# A nanobody against a Burkholderiales metal transporter

The target is a metal transporter from Burkholderiales, possibly a single domain of it.

Target sequence: MKVLHSLAFALIAASAAGAQAQTSKDGMSSMQPPAAGQPAAVMMTDAVVQKIDTANGVIVLKHGDIPNLAMPPMTMGFDVADKKMLDSVKPGDKVRFHVEVVKGKPTVMHLEPAR

Starting nanobody, numbered sequentially along the chain: QVQLVESGGGMVQPGGSLRLSCAASGFTFSDDPMSWVRRAPGKGPEWVSTIEPSGDSTSYADSVKGRFTISRDNAKNTLYLQMNSLKPEDTALYYCARFAAEPSPGGGSHWGQGTQVTVSS

Computed backbone of the complex, before any changes:
């Protein structure tokens, strides 16, 4: 595991940013998910579901700021990492989601109801 | 099938200008917000600008406000980015991006192959 677990700094893969030249990742992610049980919550963005296409694995969200992509509030369609995420949401739902760039495409990695 | 083909990139000196174009096909272009996204060497993707379907509303990353202008011609299915007062930090591969307001076959977001912009003295 390349994550920072015996000595946090050794794994800087996530944070110390310019400390390591990182190459060779096929399907490079701009942000690594935190290790299981870690407090570093994935950055979540609030949104309202506009449309869903389960067959194509697409969700259209009216979303707030997405800081990890430097993206302002807008409405756009996202691919989803797992089509099963779409089974529990419907148009009009208030949700929170995490997006990462997967192979050059903004992709919803985590989706949950808003509180 | 969705196709986005960028053009207009090149090498310019600081302070110069370029106009990028993106020819779109395979979807109803006038229904969708369109965006420019760039990826500088050694960095992840960075959103640059978005234009709403009608062309009436635009937004820009702070780093490009006042220098870049996004526009679209819905009759020609073409997206544009006018880039003025270019700086070395604008050097990047610039992608035309469809952020679909309506789901369609081929997925939600789609990016073209990109066009290279290099700003160097």
């Amino acid at each position: 595991m390349k994550v920072l677990h015996s000595l946090a700094f050794a794994l800087i893969a996530a944070s110390a940013a310019g400390a390591q030249a990182q190459t060779s990742k096929d399907g490079m992610s701009s942000m690594q998910p935190p290790a299981a049980g870690q407090p570093a919550a994935v950055m979540m963005t609030d949104a309202v579901v506009q449309k869903i296409d389960t067959a194509n694995g697409v969700i259209v969200l009216k979303h707030g700021d997405i800081p990890n992509l430097a993206m302002p509030p807008m409405t756009m369609g996202f691919d989803v990492a797992d089509k099963k995420m779409l089974d529990s949401v419907k148009p009009g739902d208030k949700v929170r989601f995490h997006v990462e760039v997967v192979k050059g495409k903004p992709t919803v990695m985590h989706l949950e109801p808003a509180r | 099938q969705v196709q986005l083909v960028e053009s207009g990139g090149g090498m310019v000196q600081p302070g110069g200008s370029l106009r990028l174009s993106c020819a779109a096909s395979g979807f109803t272009f006038s229904d969708d917000p369109m965006s420019w996204v760039r990826r500088a060497p050694g960095k992840g993707p960075e959103w640059v600008s978005t234009i709403e379907p009608s062309g009436d509303s635009t937004s820009y990353a702070d780093s490009v406000k006042g220098r870049f202008t996004i526009s679209r011609d819905n009759a020609k299915n073409t997206l544009y980015l006018q880039m003025n007062s270019l700086k070395p930090e604008d050097t990047a591969l610039y992608y035309c991006a469809r952020f679909a307001a309506e789901p369609s076959p081929g997925g939600g977001s789609h990016w073209g192959q990109g066009t290279q912009v290099t700003v160097s003295s």

All structures and outcomes here are computed predictions, and none has been checked by experiment.

## CDR3 and the target's Met74–Asp79 strand

Round 1 makes the changes F99L and G107A in CDR3, the nanobody's third hypervariable loop. Between the starting design and this variant, the better predicted binder is the start, which remains the running best. Binder Phe99 rests against target Met71, Met74 and Met76, whose flexible, nonpolar side chains suit an aromatic ring, while binder Gly107 only grazes the target. The variant cannot be placed reliably on the target, so its contacts are unknown and neither change can be singled out.

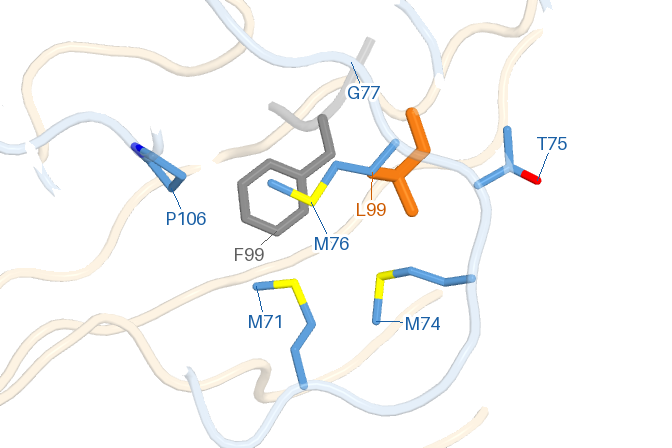
F99L near target Met71, Met74 and Met76, with the old side chain gray, the new one orange and target residues blue. Here and below, any dashes link polar atoms that lie close in one sampled model; only those that persist from model to model count as bonds in the text.

Round 2 changes the binder by P103M and S109T, and predicted binding is impaired. Binder Pro103 lies against target Lys51, Asp53, Val58 and Val60, and binder Ser109 hydrogen-bonds to the backbone of target Gly77. The variant has no dependable pose. Threonine keeps a hydroxyl, but its extra methyl may crowd the strand; alternatively, methionine may fit poorly in proline's place.

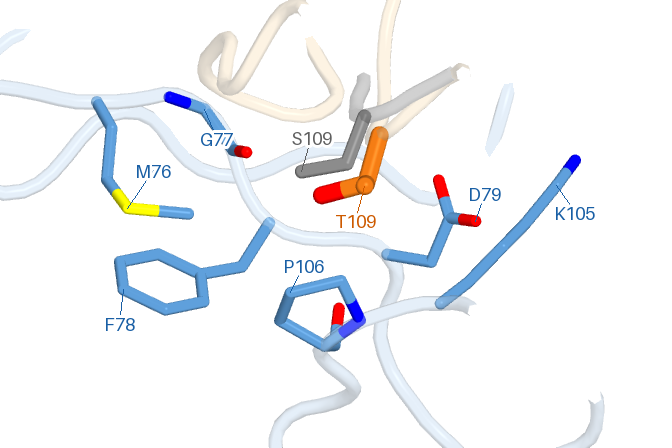
S109T, laid onto the earlier pose, near target Met76, Gly77 and Pro106.

With P33Q, G107Y and S109Q in round 3, the binder is predicted to grip the target worse. Its Pro33, in CDR1, has no consistent target contact. The other changes put large side chains where Gly107 skims target Asn56, Val58 and Asp79 and where Ser109 bonds to target Gly77. Crowding is plausible, though no trustworthy pose is available to show it.

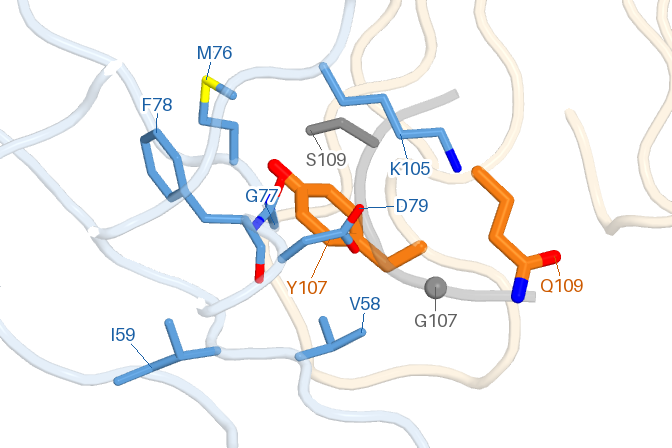
S109Q and G107Y, laid onto the earlier pose, near target Val58, Gly77 and Asp79.

## The loop tip beside target Lys51 and Asn56

Round 4 tries E102D and S104G. Of the running best and this variant, neither is clearly the better predicted binder, so the changes are dropped. The shorter Asp102 keeps the salt bridge to target Lys51 but loses glutamate's packing against it. Binder Gly104 gains a backbone hydrogen bond to target Asn56, which serine only brushed. The pose also shifts: binder His110 settles against target Lys105, and binder Trp111 forms a backbone hydrogen bond with the target's own Gly104. Gains and losses may cancel.

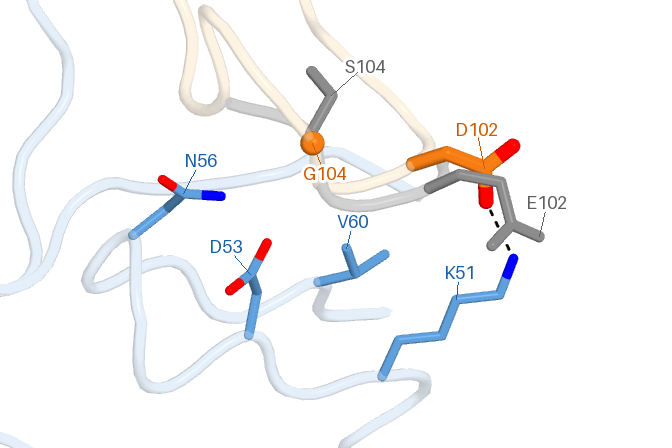
E102D and S104G near target Lys51, Asp53 and Asn56.

Round 5 pairs S104G with H110Q. What follows is enhanced predicted binding, and the variant becomes the running best. The backbone of binder Gly104 now hydrogen-bonds to target Asp53 and Asn56, perhaps because glycine allows a turn that serine resists. Binder Gln110 lies against target Lys105, which histidine hardly reached, and the bond from binder Trp111 to target Gly104 appears again. Either change could contribute.

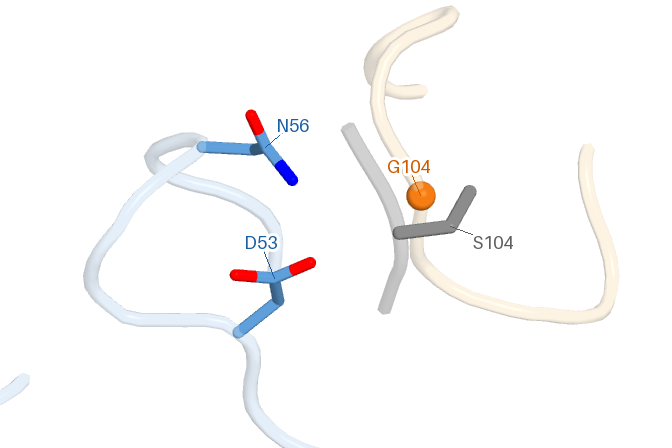
S104G near target Asp53 and Asn56.

## The flanks of CDR3

With F99L and P103N in round 6, the modelled grip is far worse, and no reliable pose emerges. The binder gives up both the aromatic ring on the target's methionines and the proline against target Lys51, Asp53 and Val58. Disturbing two packing sites together may explain the size of the loss.

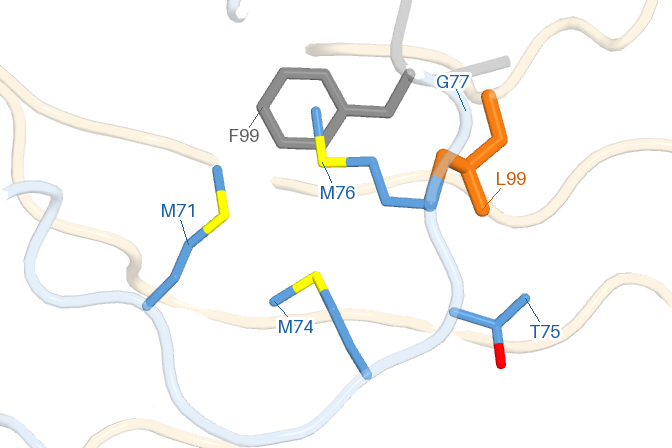
F99L near target Met71, Met74 and Met76.

Round 7 introduces P103R and S109Q. Of the two designs, the running best is the better predicted binder. Its Ser109 hydrogen-bonds to the backbone of target Gly77 through both backbone and side chain, and sits against target Pro106. The variant's placement is uncertain, but glutamine may be too long for that arrangement, and arginine would bring positive charge near target Lys51.

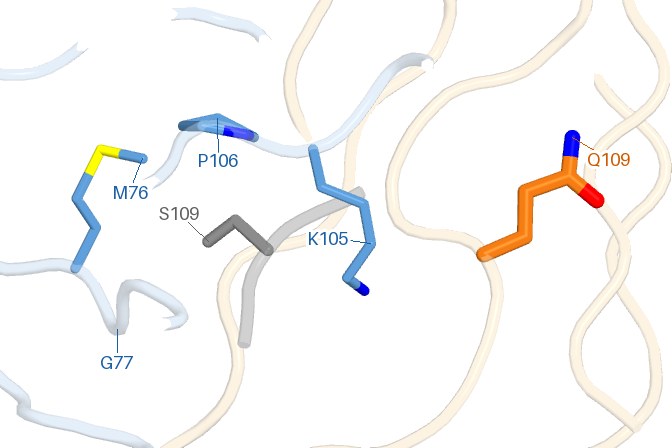
S109Q, laid onto the earlier pose, near target Gly77 and Pro106.

Round 8 changes the binder by S109Y and Q110L, and predicted binding is severely impaired. Tyrosine probably cannot fit serine's niche beside target Gly77, and leucine removes the polar amide next to target Lys105. Without a credible pose, both explanations remain inferences.

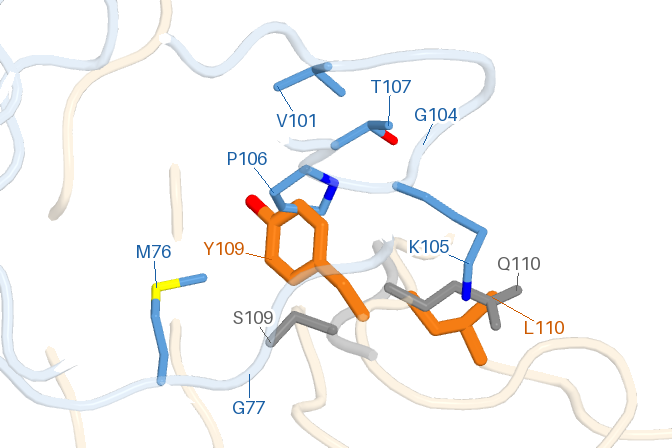
S109Y and Q110L, laid onto the earlier pose, near target Gly77, Lys105 and Pro106.

## From the methionine patch to target Lys51

With A101I and P103V in round 9, the binder is expected to grip better, and both changes are carried forward. Ile101 extends alanine's light contact with target Lys51 and Val60 to Thr75 and Met76. Val103 still packs against target Lys51 and Asp53 but not Val58, and binder Glu102 loses its packing against Lys51. These contacts do not readily explain the gain.

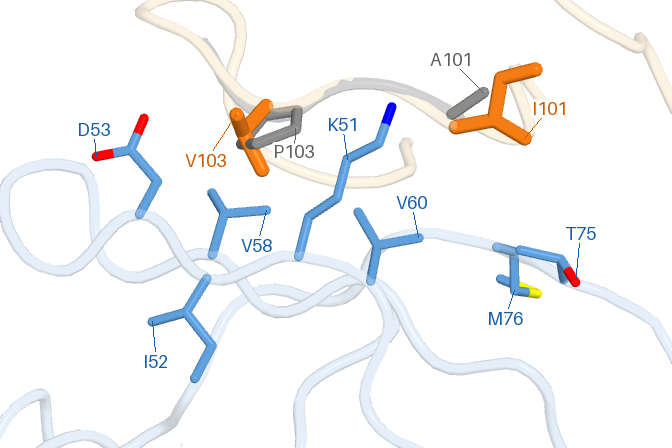
P103V and A101I near target Lys51, Asp53, Val60 and Thr75.

Round 10 tries A100V and V103A. Between this variant and the running best, the prediction favors the running best by far. Binder Ala100 pairs backbone to backbone with target Gly77, which a branched valine might disturb, while alanine at 103 offers less surface to target Lys51 and Asp53. The variant has no settled pose to distinguish these possibilities.

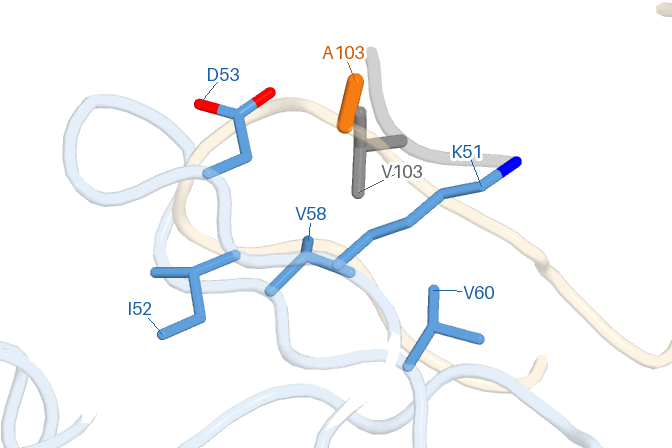
V103A, laid onto the earlier pose, near target Lys51 and Asp53.

Round 11 brings F99M, A100R and P105L. Predicted binding is enhanced, and all three enter the running best. Met99 keeps phenylalanine's contacts with target Met71 and Met76 but not Met74. Arg100 preserves the backbone bond to target Gly77, and Leu105, like proline, only brushes target Asn56. Binder Gln110 also loses a hydrogen bond to target Lys105, so the contacts leave the improvement unexplained.

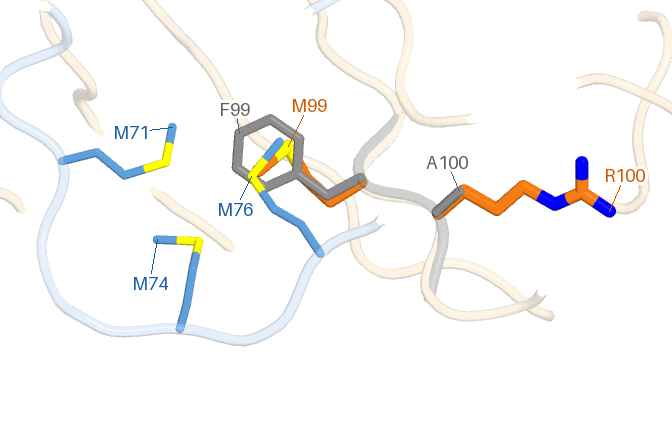
F99M and A100R near target Met71, Met74 and Met76.

## Binder position 103 and its neighbors

With V103W, G104H and S109F in round 12, the predicted grip is far worse, and the binder cannot be positioned with confidence. Bulky rings replace small residues that fit closely: Val103 against target Lys51 and Asp53, Gly104 bonded to target Asp53 and Asn56, and Ser109 bonded to target Gly77. Any of them could clash.

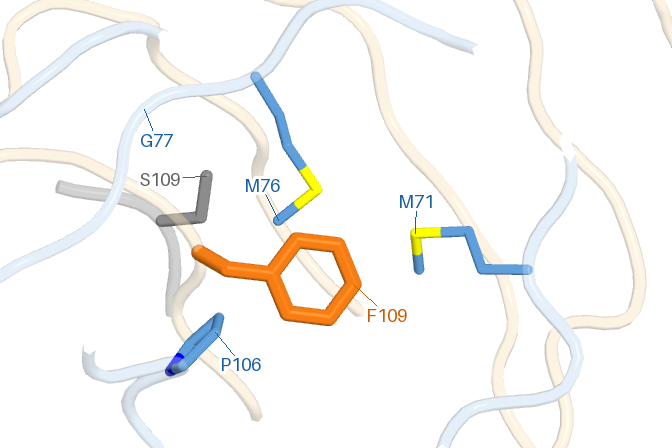
S109F, laid onto the earlier pose, near target Met76, Gly77 and Pro106.

Round 13 makes E102D and V103P. Of the two designs, the running best is much the better predicted binder. Pro103 regains packing against target Val58 and Val60, but Asp102 scarcely reaches target Lys51, and the salt bridge disappears. Aspartate keeps that bridge in round 4, so the cost of a shorter side chain seems to depend on the surrounding loop.

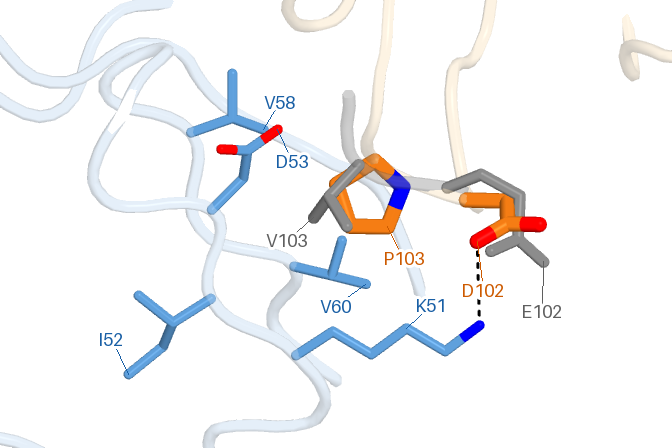
V103P and E102D near target Lys51, Val58 and Val60.

Round 14 changes the binder by E102Y, V103Y and S109A. A large predicted impairment follows, with no reliable pose. Tyr102 lacks the charge that pairs with target Lys51, Tyr103 is much bulkier than valine, and Ala109 lacks the hydroxyl that bonds to target Gly77. Each is a plausible cause.

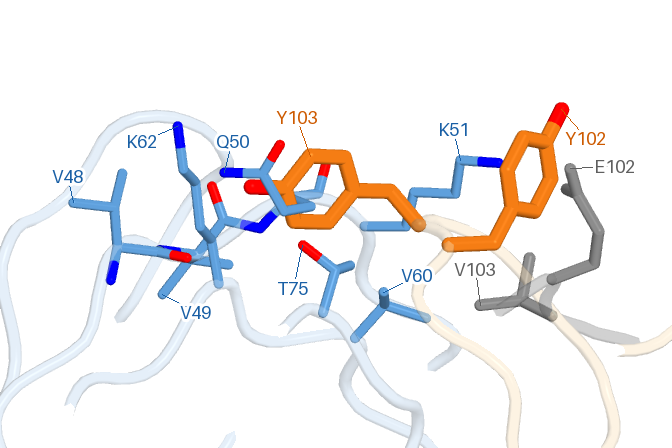
V103Y and E102Y, laid onto the earlier pose, near target Gln50, Lys51 and Val60.

With I101T, V103P and Q110H in round 15, the binder is modelled to grip far worse. Thr101 only grazes target Thr75, against which isoleucine packs in the running best, and His110 touches the target as lightly as glutamine does. Pro103 adds packing against target Val58 and Val60, and Glu102 against target Lys51, so more contact need not mean a better design. Proline features here and in round 13, hinting that its constrained backbone suits this loop less well than valine's.

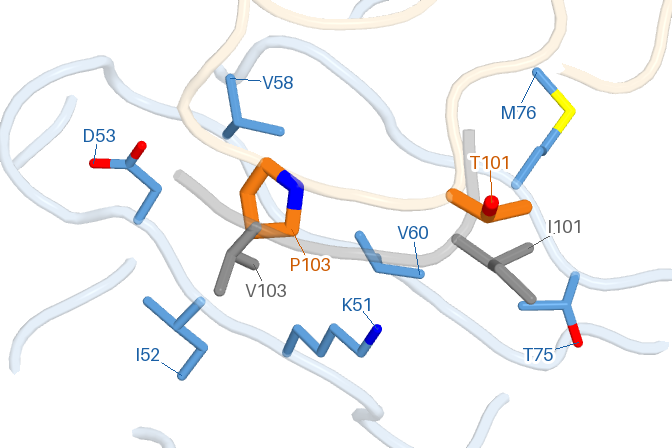
V103P and I101T near target Lys51, Val58, Val60 and Thr75.

## The base of CDR3 beside target Met76

Round 16 tries M99I and R100A. Of the running best and this variant, the better predicted binder is the variant, and both changes are kept. Ile99 holds on to target Met76 but not Met71, Ala100 retains the backbone bond to target Gly77, and the binder's framework residue Trp47 loses contact with target Met74. The contacts do not account for the gain, though isoleucine's preference for an extended backbone might steady the neighboring strand pairing.

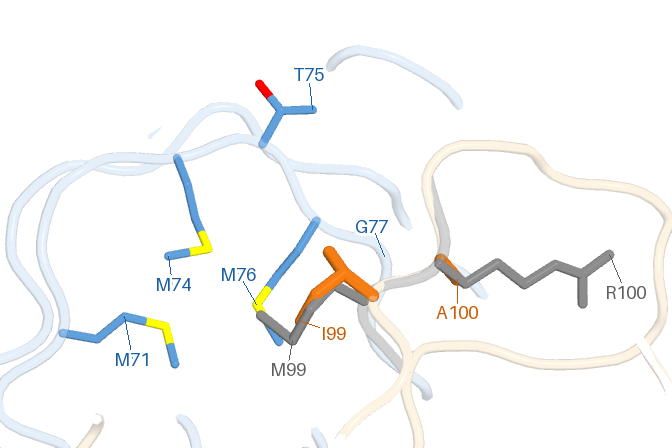
M99I and R100A near target Met71, Met76 and Gly77.

## The whole interface

The round 16 variant is the best overall and is predicted to bind far better than the start. It carries F99I, A101I, P103V, S104G, P105L and H110Q.

Final sequence: QVQLVESGGGMVQPGGSLRLSCAASGFTFSDDPMSWVRRAPGKGPEWVSTIEPSGDSTSYADSVKGRFTISRDNAKNTLYLQMNSLKPEDTALYYCARIAIEVGLGGGSQWGQGTQVTVSS

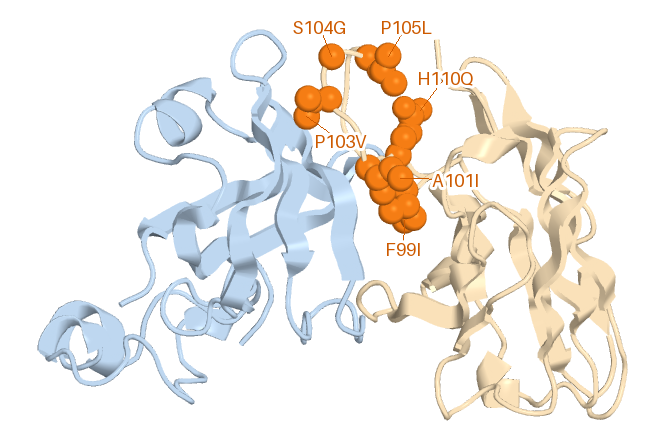
The final complex, with the target pale blue, the binder pale orange and the side chains that differ from the start as orange spheres.

In this confidently modelled complex, backbone hydrogen bonds carry much of the interface. Binder Ala100 and Ser109 pair with target Gly77, while the backbones of binder Ile101, Gly104 and Gly108 bond to target Lys51, Asp53 and Asp79, respectively. The framework contributes too, though these residues are never varied: Pro45 and Trp47 meet the target's Leu69–Pro72 loop, and Trp111 lies against target Val101 and Gly104.

The predictions favor a binder with a nonpolar side chain at 99 against target Met76, with isoleucine in the best design and leucine seen only in losing combinations. They favor alanine at 100, although arginine is tolerated, and isoleucine at 101. At the loop tip, they favor glutamate at 102 to reach target Lys51, a compact valine at 103 and glycine at 104. On the returning flank, they favor serine at 109 and glutamine at 110, which hydrogen-bonds to target Lys105.

They argue against bulky rings at the loop tip, losing the salt bridge, and replacing Ser109, since every variant without that serine fares worse. Because the changes always come in groups, these preferences are firmer for the combinations than for any single residue.